The surface covered by this nanobody was a patchwork of helices and loops, with positively charged arginines set around a cluster of aromatic and aliphatic side chains. It belongs to a type II toxin-antitoxin system VapC family toxin from a candidate division NC10 bacterium, and the sequence used may be just one domain of the protein.

Target: MSVGEYVTDTQALLRYSGLSAGRLSPPARRIFRRCEEGRDNIIVPTIVAWETGLLAEDGAITLRPSFAQWWDTLASIPNYNIHPLDIEVVKAAYGLTILTDPSDRLIVATALALDLPLITADSRITDSGLVRVVW

Starting nanobody: QVQLQESGGGLVQSGGSLRLSCAASRNDIDFAEMGWYRQAPGNQRELVASITFFGGKDYVDSVKGRFTISRDIAENTVYLQMNSLNPEDTAVYYCKGSRTEDGKEVDYWGKGTQVTVSS

Computed backbone of the complex, before any changes:
Amino acid sequence: MSVGEYVTDTQALLRYSGLSAGRLSPPARRIFRRCEEGRDNIIVPTIVAWETGLLAEDGAITLRPSFAQWWDTLASIPNYNIHPLDIEVVKAAYGLTILTDPSDRLIVATALALDLPLITADSRITDSGLVRVVW
Amino acid sequence: QVQLQESGGGLVQSGGSLRLSCAASRNDIDFAEMGWYRQAPGNQRELVASITFFGGKDYVDSVKGRFTISRDIAENTVYLQMNSLNPEDTAVYYCKGSRTEDGKEVDYWGKGTQVTVSS
């Protein structure tokens, strides 16, 4: 049995967890469901946590009971792995200038550094051809 | 449109146990948080227990150690195991689910289930 490994972007995680109105595509939802079943691994770039913090500060989402506790709970779940923003990610991000959003750049760079597909609905990322995309 | 349906309420003697269930009518609508609230006659509706999507739990002090909340994400169902019940637990218990829609938190409520604890 092969175990799939996938990097999530911020919106995919928020849609799955009820914090965004948008829907996941059927393939993306299947990956998250397989992760809940212990069959797939979801890699969460640390920059995703940064983005959720900004969204919470703006009032666009609410992370309960607190920002820190919400993330501690996710990090404790088997098959969810938070990947640090380390020098290897930064090196992979260097030169990805077609992606003007720093967060998108670091998310894509995380997937590149790990040589893993990225779960994203973002057409700019898909059309860039920089990384394998699942949606 | 999603609806929440409670079950498992009833009459039980002091010291007894009950298990409440709350199922969403759809399993493709995910809640950022689900929980149980209760309302006794003459009182405001109060939080009993809540659980976030990834499993963070919160309880009111009066039920800590006696009640356990859990959820089945795949079945979109939340449970409340109530042990060591006493008459002060008598109330209508309501299920609540919340999620973000159009940048705003939206609450969905069940119609409630009566729990009556006799001495």
């Amino acid at each position: 049995m092969s175990v799939g490994e996938y990097v999530t972007d911020t919106q995919a995680l928020l849609r799955y967890s009820g914090l965004s109105a948008g829907r996941l595509s059927p393939p993306a939802r299947r990956i998250f469901r397989r992760c809940e079943e212990g069959r797939d691994n979801i890699i969460v770039p640390t920059i995703v946590a940064w983005e959720t913090g900004l969204l919470a500060e703006d009032g666009a989402i609410t992370l309960r009971p607190s920002f820190a506790q919400w993330w501690d709970t996710l990090a404790s779940i088997p098959n969810y792995n938070i990947h640090p923003l380390d020098i290897e990610v930064v090196k992979a991000a260097y030169g990805l200038t077609i992606l003007t959003d720093p967060s998108d750049r670091l998310i894509v760079a995380t997937a590149l550094a790990l040589d893993l597909p990225l779960i994203t609905a973002d057409s700019r990322i898909t059309d860039s051809g920089l990384v394998r995309v699942v949606w | 449109q999603v609806q929440l349906q409670e079950s498992g309420g009833g009459l039980v003697q002091s010291g007894g146990s009950l298990r409440l269930s709350c199922a969403a009518s759809r399993n493709d609508i995910d809640f950022a948080e689900m929980g149980w609230y209760r309302q006794a006659p003459g009182n405001q509706r109060e939080l009993v227990a809540s659980i976030t999507f990834f499993g963070g739990k919160d309880y009111v002090d009066s039920v800590k150690g006696r009640f356990t909340i859990s959820r089945d994400i795949a079945e979109n169902t939340v449970y409340l195991q109530m042990n060591s019940l006493n008459p002060e637990d008598t109330a209508v218990y309501y299920c609540k689910g919340s999620r973000t829609e159009d940048g705003k938190e939206v609450d969905y409520w069940g119609k409630g289930t009566q729990v009556t604890v006799s001495s």

All structures and binding effects here were computed, so however plausible, they remain unmeasured predictions. Residues are numbered sequentially along each chain, without an antibody numbering scheme. A script chose the edits, and each mutant was built on and compared with the incumbent, the best design up to that point.

## Mutant 1: CDR1 and CDR2

Our calculations indicated that F31A+A32D+T52I strongly disfavored complex formation. In the starting design, F31 had grazed target S17 and G18, A32 had rested on target G18 and L19, and T52 had leaned against target R64. The mutant had no reliable pose. Putting a charge where a small methyl group met the target may have been costly, but the edits could not be judged separately.

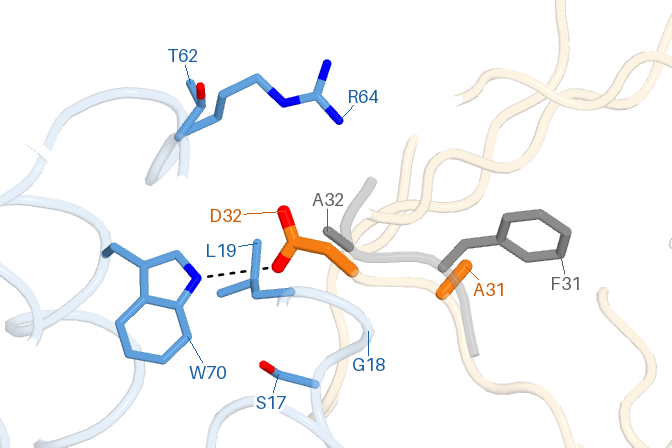
A32D and F31A near target S17, G18 and L19, with old side chains in gray, new ones in orange and target residues in blue. These views use one predicted model apiece and draw its polar contacts as dashes; the discussion ignores those that don't recur across predictions.

## Mutant 2: all three CDRs

Applied to the incumbent, D28E+F53W+E105S was predicted to weaken binding sharply. D28 and E105 had formed salt bridges with target R23 and R64, respectively, while F53 had lain against target Y16 and S17. No dependable placement emerged, so the longer acid, the bulkier ring and the lost charge all remained suspects.

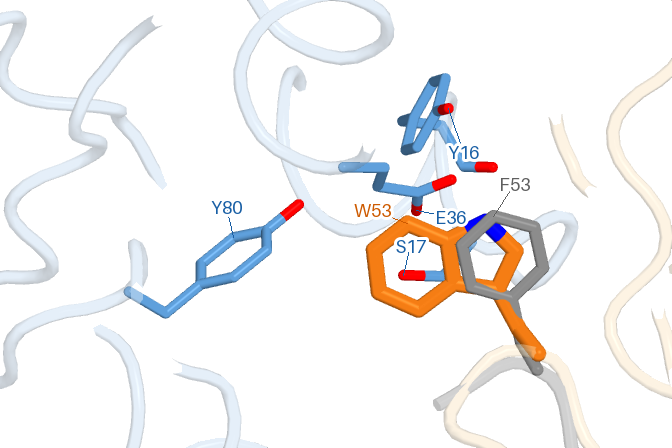
F53W with target Y16, S17, E36 and Y80.

## Mutant 3: position 102

The modelled interface after D102Y was about as stable as before. In CDR3, aspartate and tyrosine alike only brushed target A21, which suggested that this position contributed little. The starting design remained the incumbent.

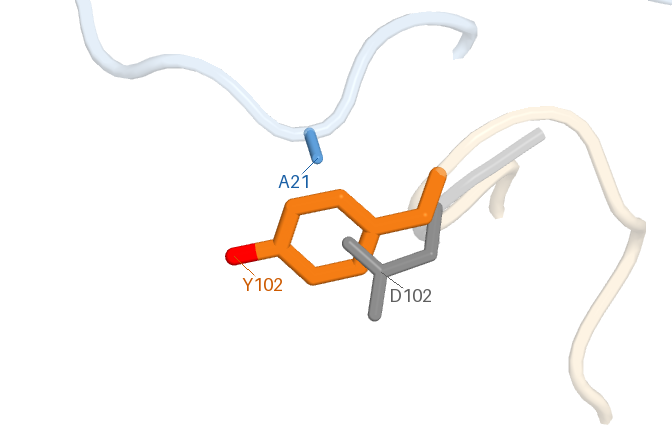
D102Y beside target A21.

## Mutant 4: position 30

The calculations found D30T roughly neutral toward complex formation. This CDR1 residue gave up a salt bridge with target R29 and settled against target S17 and G18. Either the new packing offset the loss or the charge pair had been worth little. The edit was not kept.

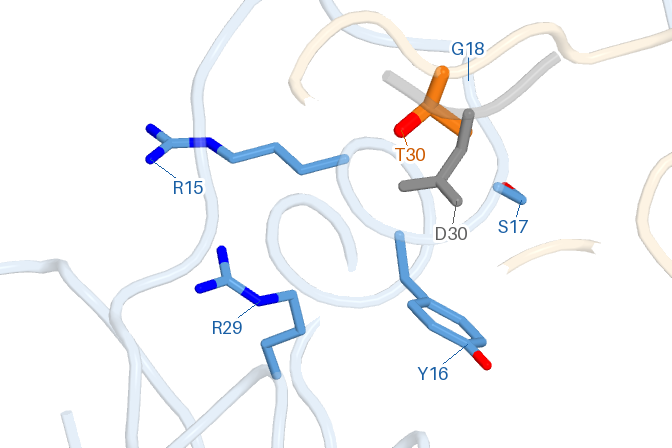
D30T among target Y16, S17, G18 and R29.

## Mutant 5: CDR2 and CDR3

Adding F53W+F54N+R99F made predicted binding far worse. F54 had nestled among target L13, S17, W70, L74, I77 and Y80, with F53 on target Y16 and S17, and R99 on target G18. The mutant could not be placed with confidence. A small polar asparagine seemed a poor match for that largely greasy pocket, though the other edits may have contributed.

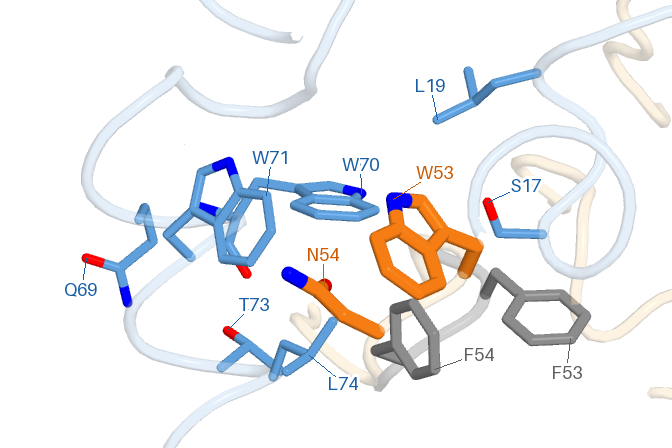
F54N and F53W, laid onto the earlier design's pose, near target S17, W70, T73 and L74.

## Mutant 6: positions 32, 53 and 102

The interface after A32K+F53N+D102Y was predicted to be much less stable, and its geometry was uncertain. D102Y had been harmless alone, which pointed toward the other edits. A long, charged lysine may not have fitted where A32 met target G18 and L19, and asparagine removed the ring that had lain on target Y16.

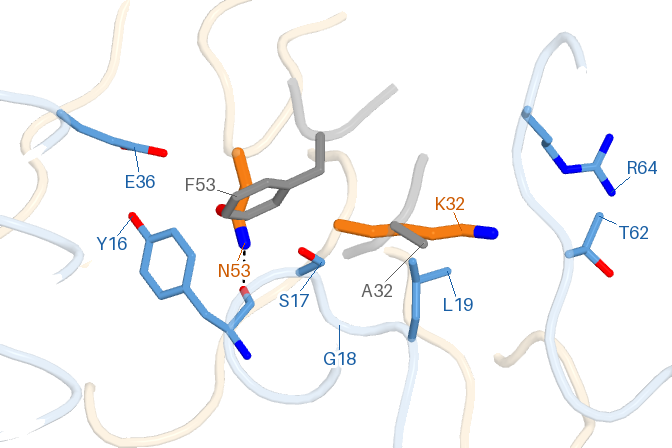
A32K and F53N near target Y16, S17, G18 and L19.

## Mutant 7: positions 27, 32 and 102

By our calculations, N27V+A32T+D102Y heavily disfavored the complex. N27 had made a backbone hydrogen bond to target R29, and A32 had sat against the target's G18 and L19. Both became branched residues, which can restrict a loop's shape, but without a trustworthy pose neither could be singled out.

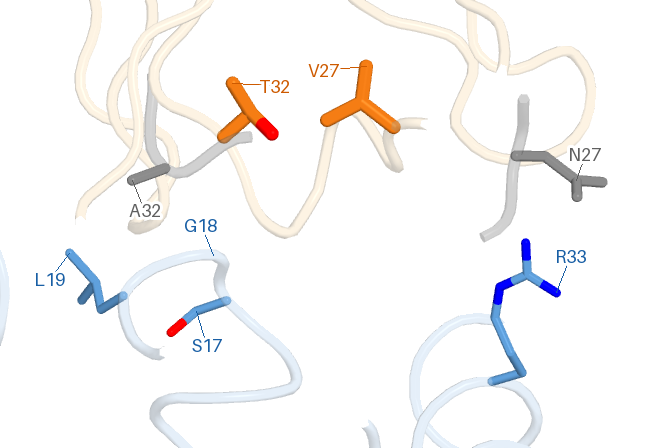
A32T and N27V, laid onto the earlier design's pose, near target S17, G18, L19 and R33.

## Mutant 8: position 27

Applied alone, N27L was predicted to impair binding severely, leaving no convincing pose. The earlier backbone hydrogen bond to target R29 did not fully explain such sensitivity to the side chain. Asparagine may have helped shape CDR1 in a way that leucine, and perhaps valine, could not.

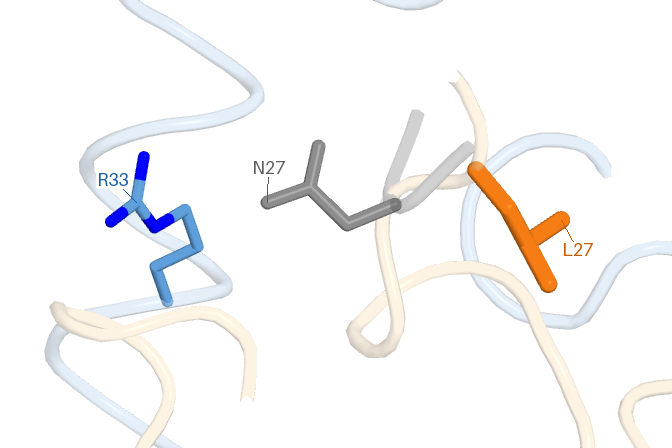
N27L near target R33.

## Mutant 9: position 33

The modelled interface after E33Q was more stable. In CDR1, a salt bridge with target R64 became a hydrogen bond to the same residue. The binder's E105 already paired with that arginine, so a neutral amide may have kept a useful contact without crowding like charges together. This mutant became the incumbent.

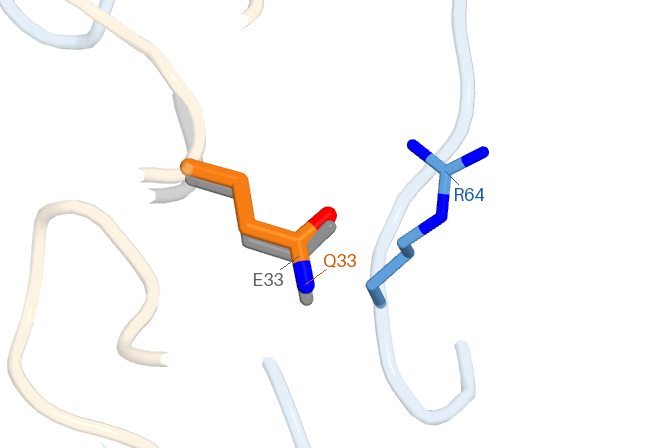
E33Q beside target R64.

## Mutant 10: position 53

Our calculations indicated that F53L strongly disfavored complex formation. Leucine still touched target Y16 and S17, but the surroundings shifted. The binder's D30 reached target Y16, A32 made a backbone-to-backbone hydrogen bond with target S17, and framework I73 met target E36, while F54 lost touch with target S17. These changes did not readily explain the size of the drop, though leucine may have matched the surface less well than a flat ring.

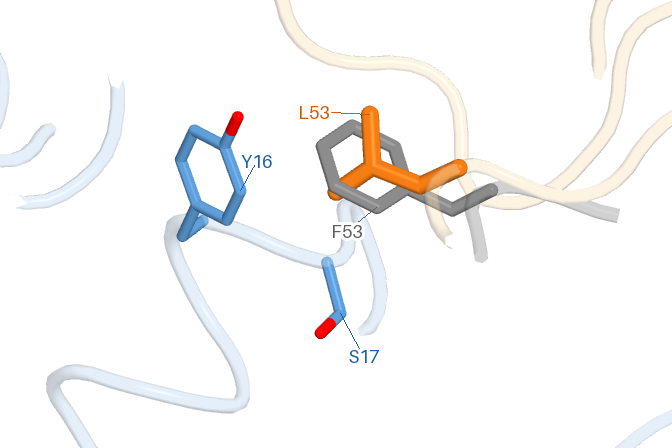
F53L against target Y16 and S17.

## Mutant 11: position 30

On the E33Q incumbent, D30Y was predicted to favor binding. The salt bridge with target R29 gave way to tyrosine packing on target Y16, which the binder's I73 now touched as well. Threonine had earlier replaced the acid without a gain, so the benefit plausibly came from a ring large enough to cover Y16. The new incumbent was E33Q+D30Y.

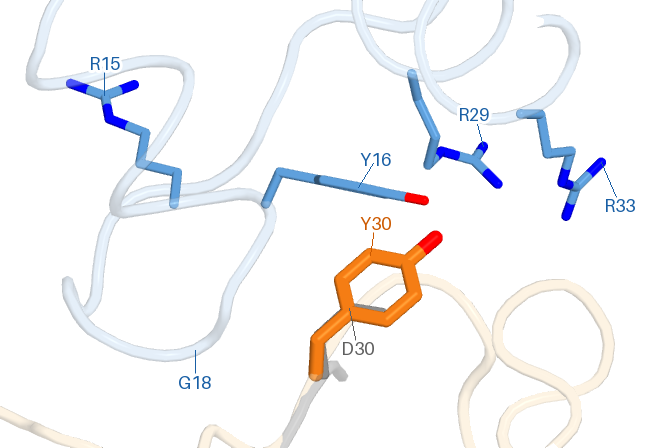
D30Y among target R15, Y16, G18, R29 and R33.

## Mutant 12: position 52

The interface after T52V was computed to be about as stable as the incumbent's. Valine has nearly the shape of threonine and rested on target R64 just as it had, suggesting that this CDR2 hydroxyl mattered little. Threonine stayed.

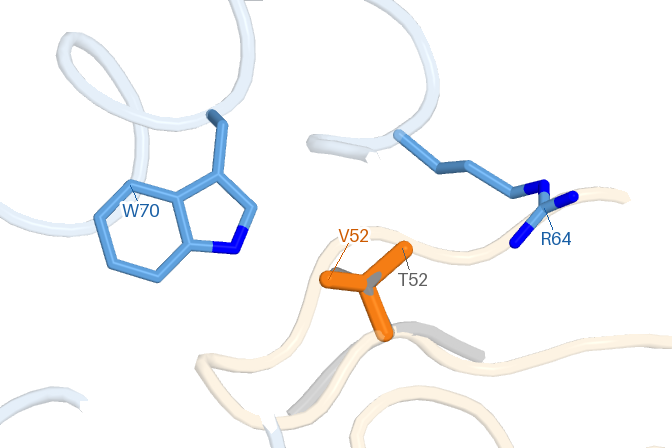
T52V near target R64 and W70.

## Mutant 13: position 53

With Y30 now present, the calculations again showed F53L heavily disfavoring the complex. Leucine kept the contacts with target Y16 and S17, and Y30 gained one with target R29, but F54 slipped away from target L13. Both leucine mutants had altered the seating of F54, a possible though unproven cause.

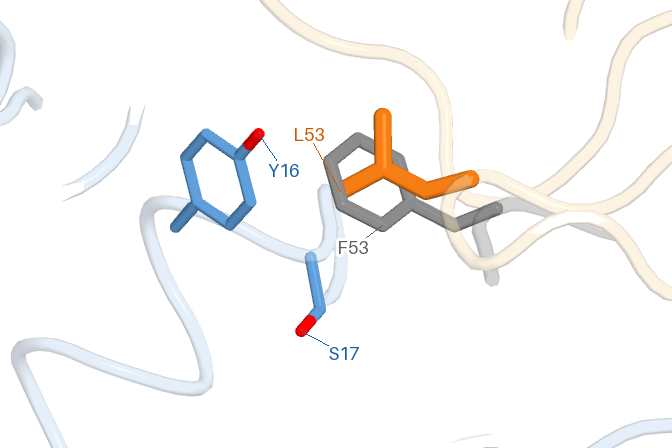
F53L in the Y30 background, with target Y16 and S17.

## Mutant 14: position 53

Applied to the same incumbent, F53T left predicted binding essentially unchanged. Threonine lost target Y16 but packed on target S17 and hydrogen-bonded to its backbone. The binder's A32 also gained a backbone bond with S17, and framework A74 met target R33, while F54 left S17.

A ring was therefore not essential, and a shift in F54 was not always costly. Threonine's own hydrogen bond may have supplied compensation that leucine could not. F53 was retained.

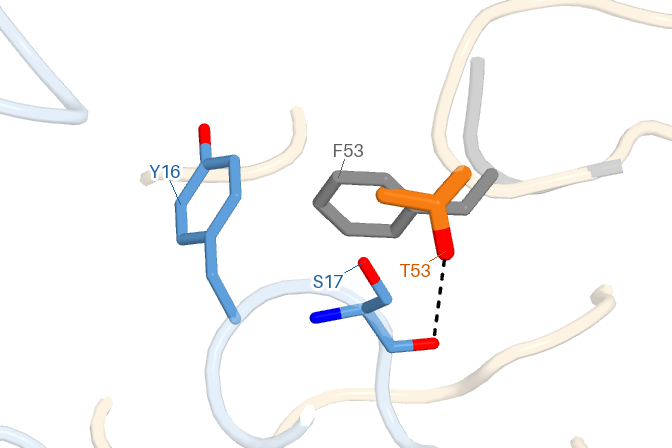
F53T with target Y16 and S17.

## Mutant 15: positions 56, 58 and 102

The modelled interface after G56L+D58F+D102Y was more stable. In CDR2, G56 had only skimmed target T73, whereas L56 packed on target P65. Position 58 made no lasting target contact before or after, and Y102 now rested on target A21. Meanwhile, T52 lost target R64 and F54 lost target L13.

Leucine against proline was an appealing nonpolar match, but this mutant could not apportion the credit. All three edits joined the incumbent.

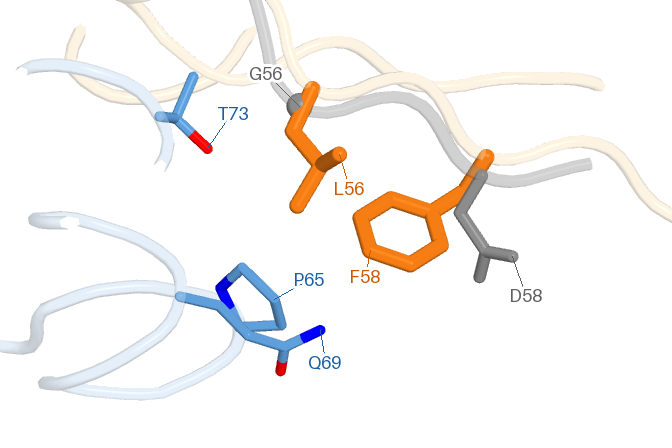
G56L and D58F near target P65, Q69 and T73.

## Mutant 16: position 102

Our calculations indicated that the reversion Y102D was about neutral. Aspartate once more barely reached target A21, so the tyrosine's packing appeared dispensable. The preceding gain thus probably came from G56L, D58F or both. The incumbent kept Y102.

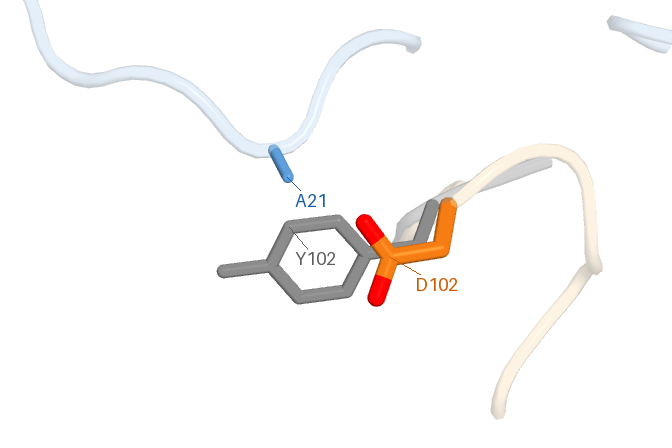
Y102D beside target A21.

## Mutant 17: positions 54, 99 and 100

Introducing F54G+R99Y+T100S was predicted to weaken binding greatly, and no credible pose was found. Glycine removed the ring held by target W70, L74, I77 and Y80. In CDR3, R99 had packed on target G18 and hydrogen-bonded to the backbone of target S20, while T100 had touched target L19 and bonded backbone to backbone with G18. Emptying the pocket was a likely cause, though the CDR3 edits could have shared the blame.

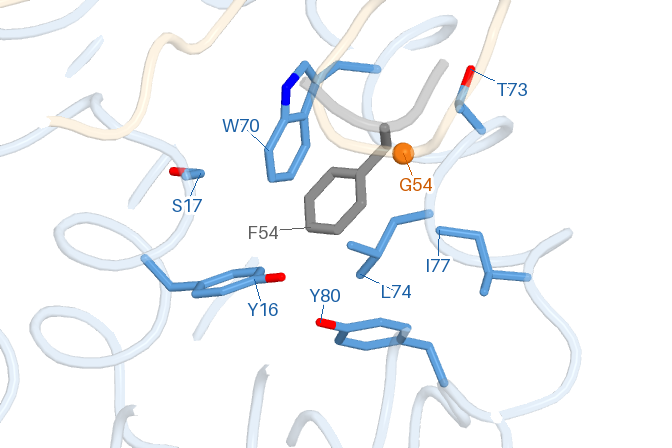
F54G among target W70, T73, L74, I77 and Y80.

## What the target wants

The best design overall was mutant 15, carrying D30Y+E33Q+G56L+D58F+D102Y. Its predicted binding was far better than the starting design's, and its interface was modelled with confidence.

Final nanobody: QVQLQESGGGLVQSGGSLRLSCAASRNDIYFAQMGWYRQAPGNQRELVASITFFGLKFYVDSVKGRFTISRDIAENTVYLQMNSLNPEDTAVYYCKGSRTEYGKEVDYWGKGTQVTVSS

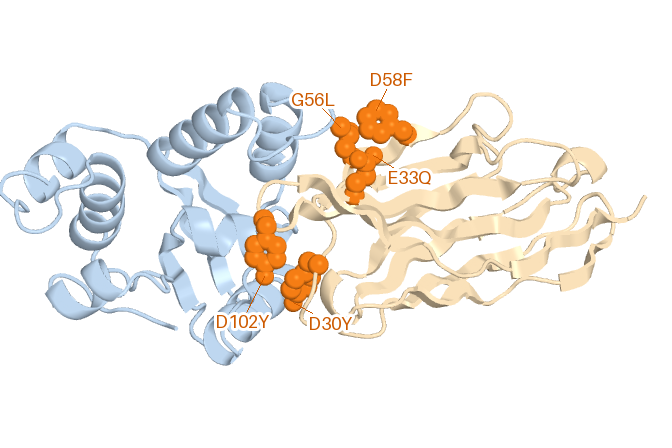
The whole final complex, with the target in pale blue, the binder in pale orange and side chains that differ from the start as orange spheres.

The predictions favored an aromatic ring at binder position 30, covering target Y16 and R29, and neutral glutamine at 33, hydrogen-bonding to target R64. They also favored L56 on target P65 together with F58, a pair never tested apart. Position 53 needed phenylalanine on target Y16 and S17, or threonine bonding to the S17 backbone. Position 52 accepted threonine or valine, and 102 accepted aspartate or tyrosine.

The best models also kept F54 in the hydrophobic pocket around target W70, a small A32 and the R99 and T100 pair along the target's G18 to S20 loop, and the acids D28 and E105 on target R23 and R64. These were only ever changed alongside other residues, so their individual importance remained an inference.

The clearest things to avoid, by prediction, were leucine at 27 or 53, followed by combinations that enlarged A32 or stripped the ring from F54. Despite the target's many arginines, the predictions did not reward every salt bridge: both single edits that improved the design replaced one.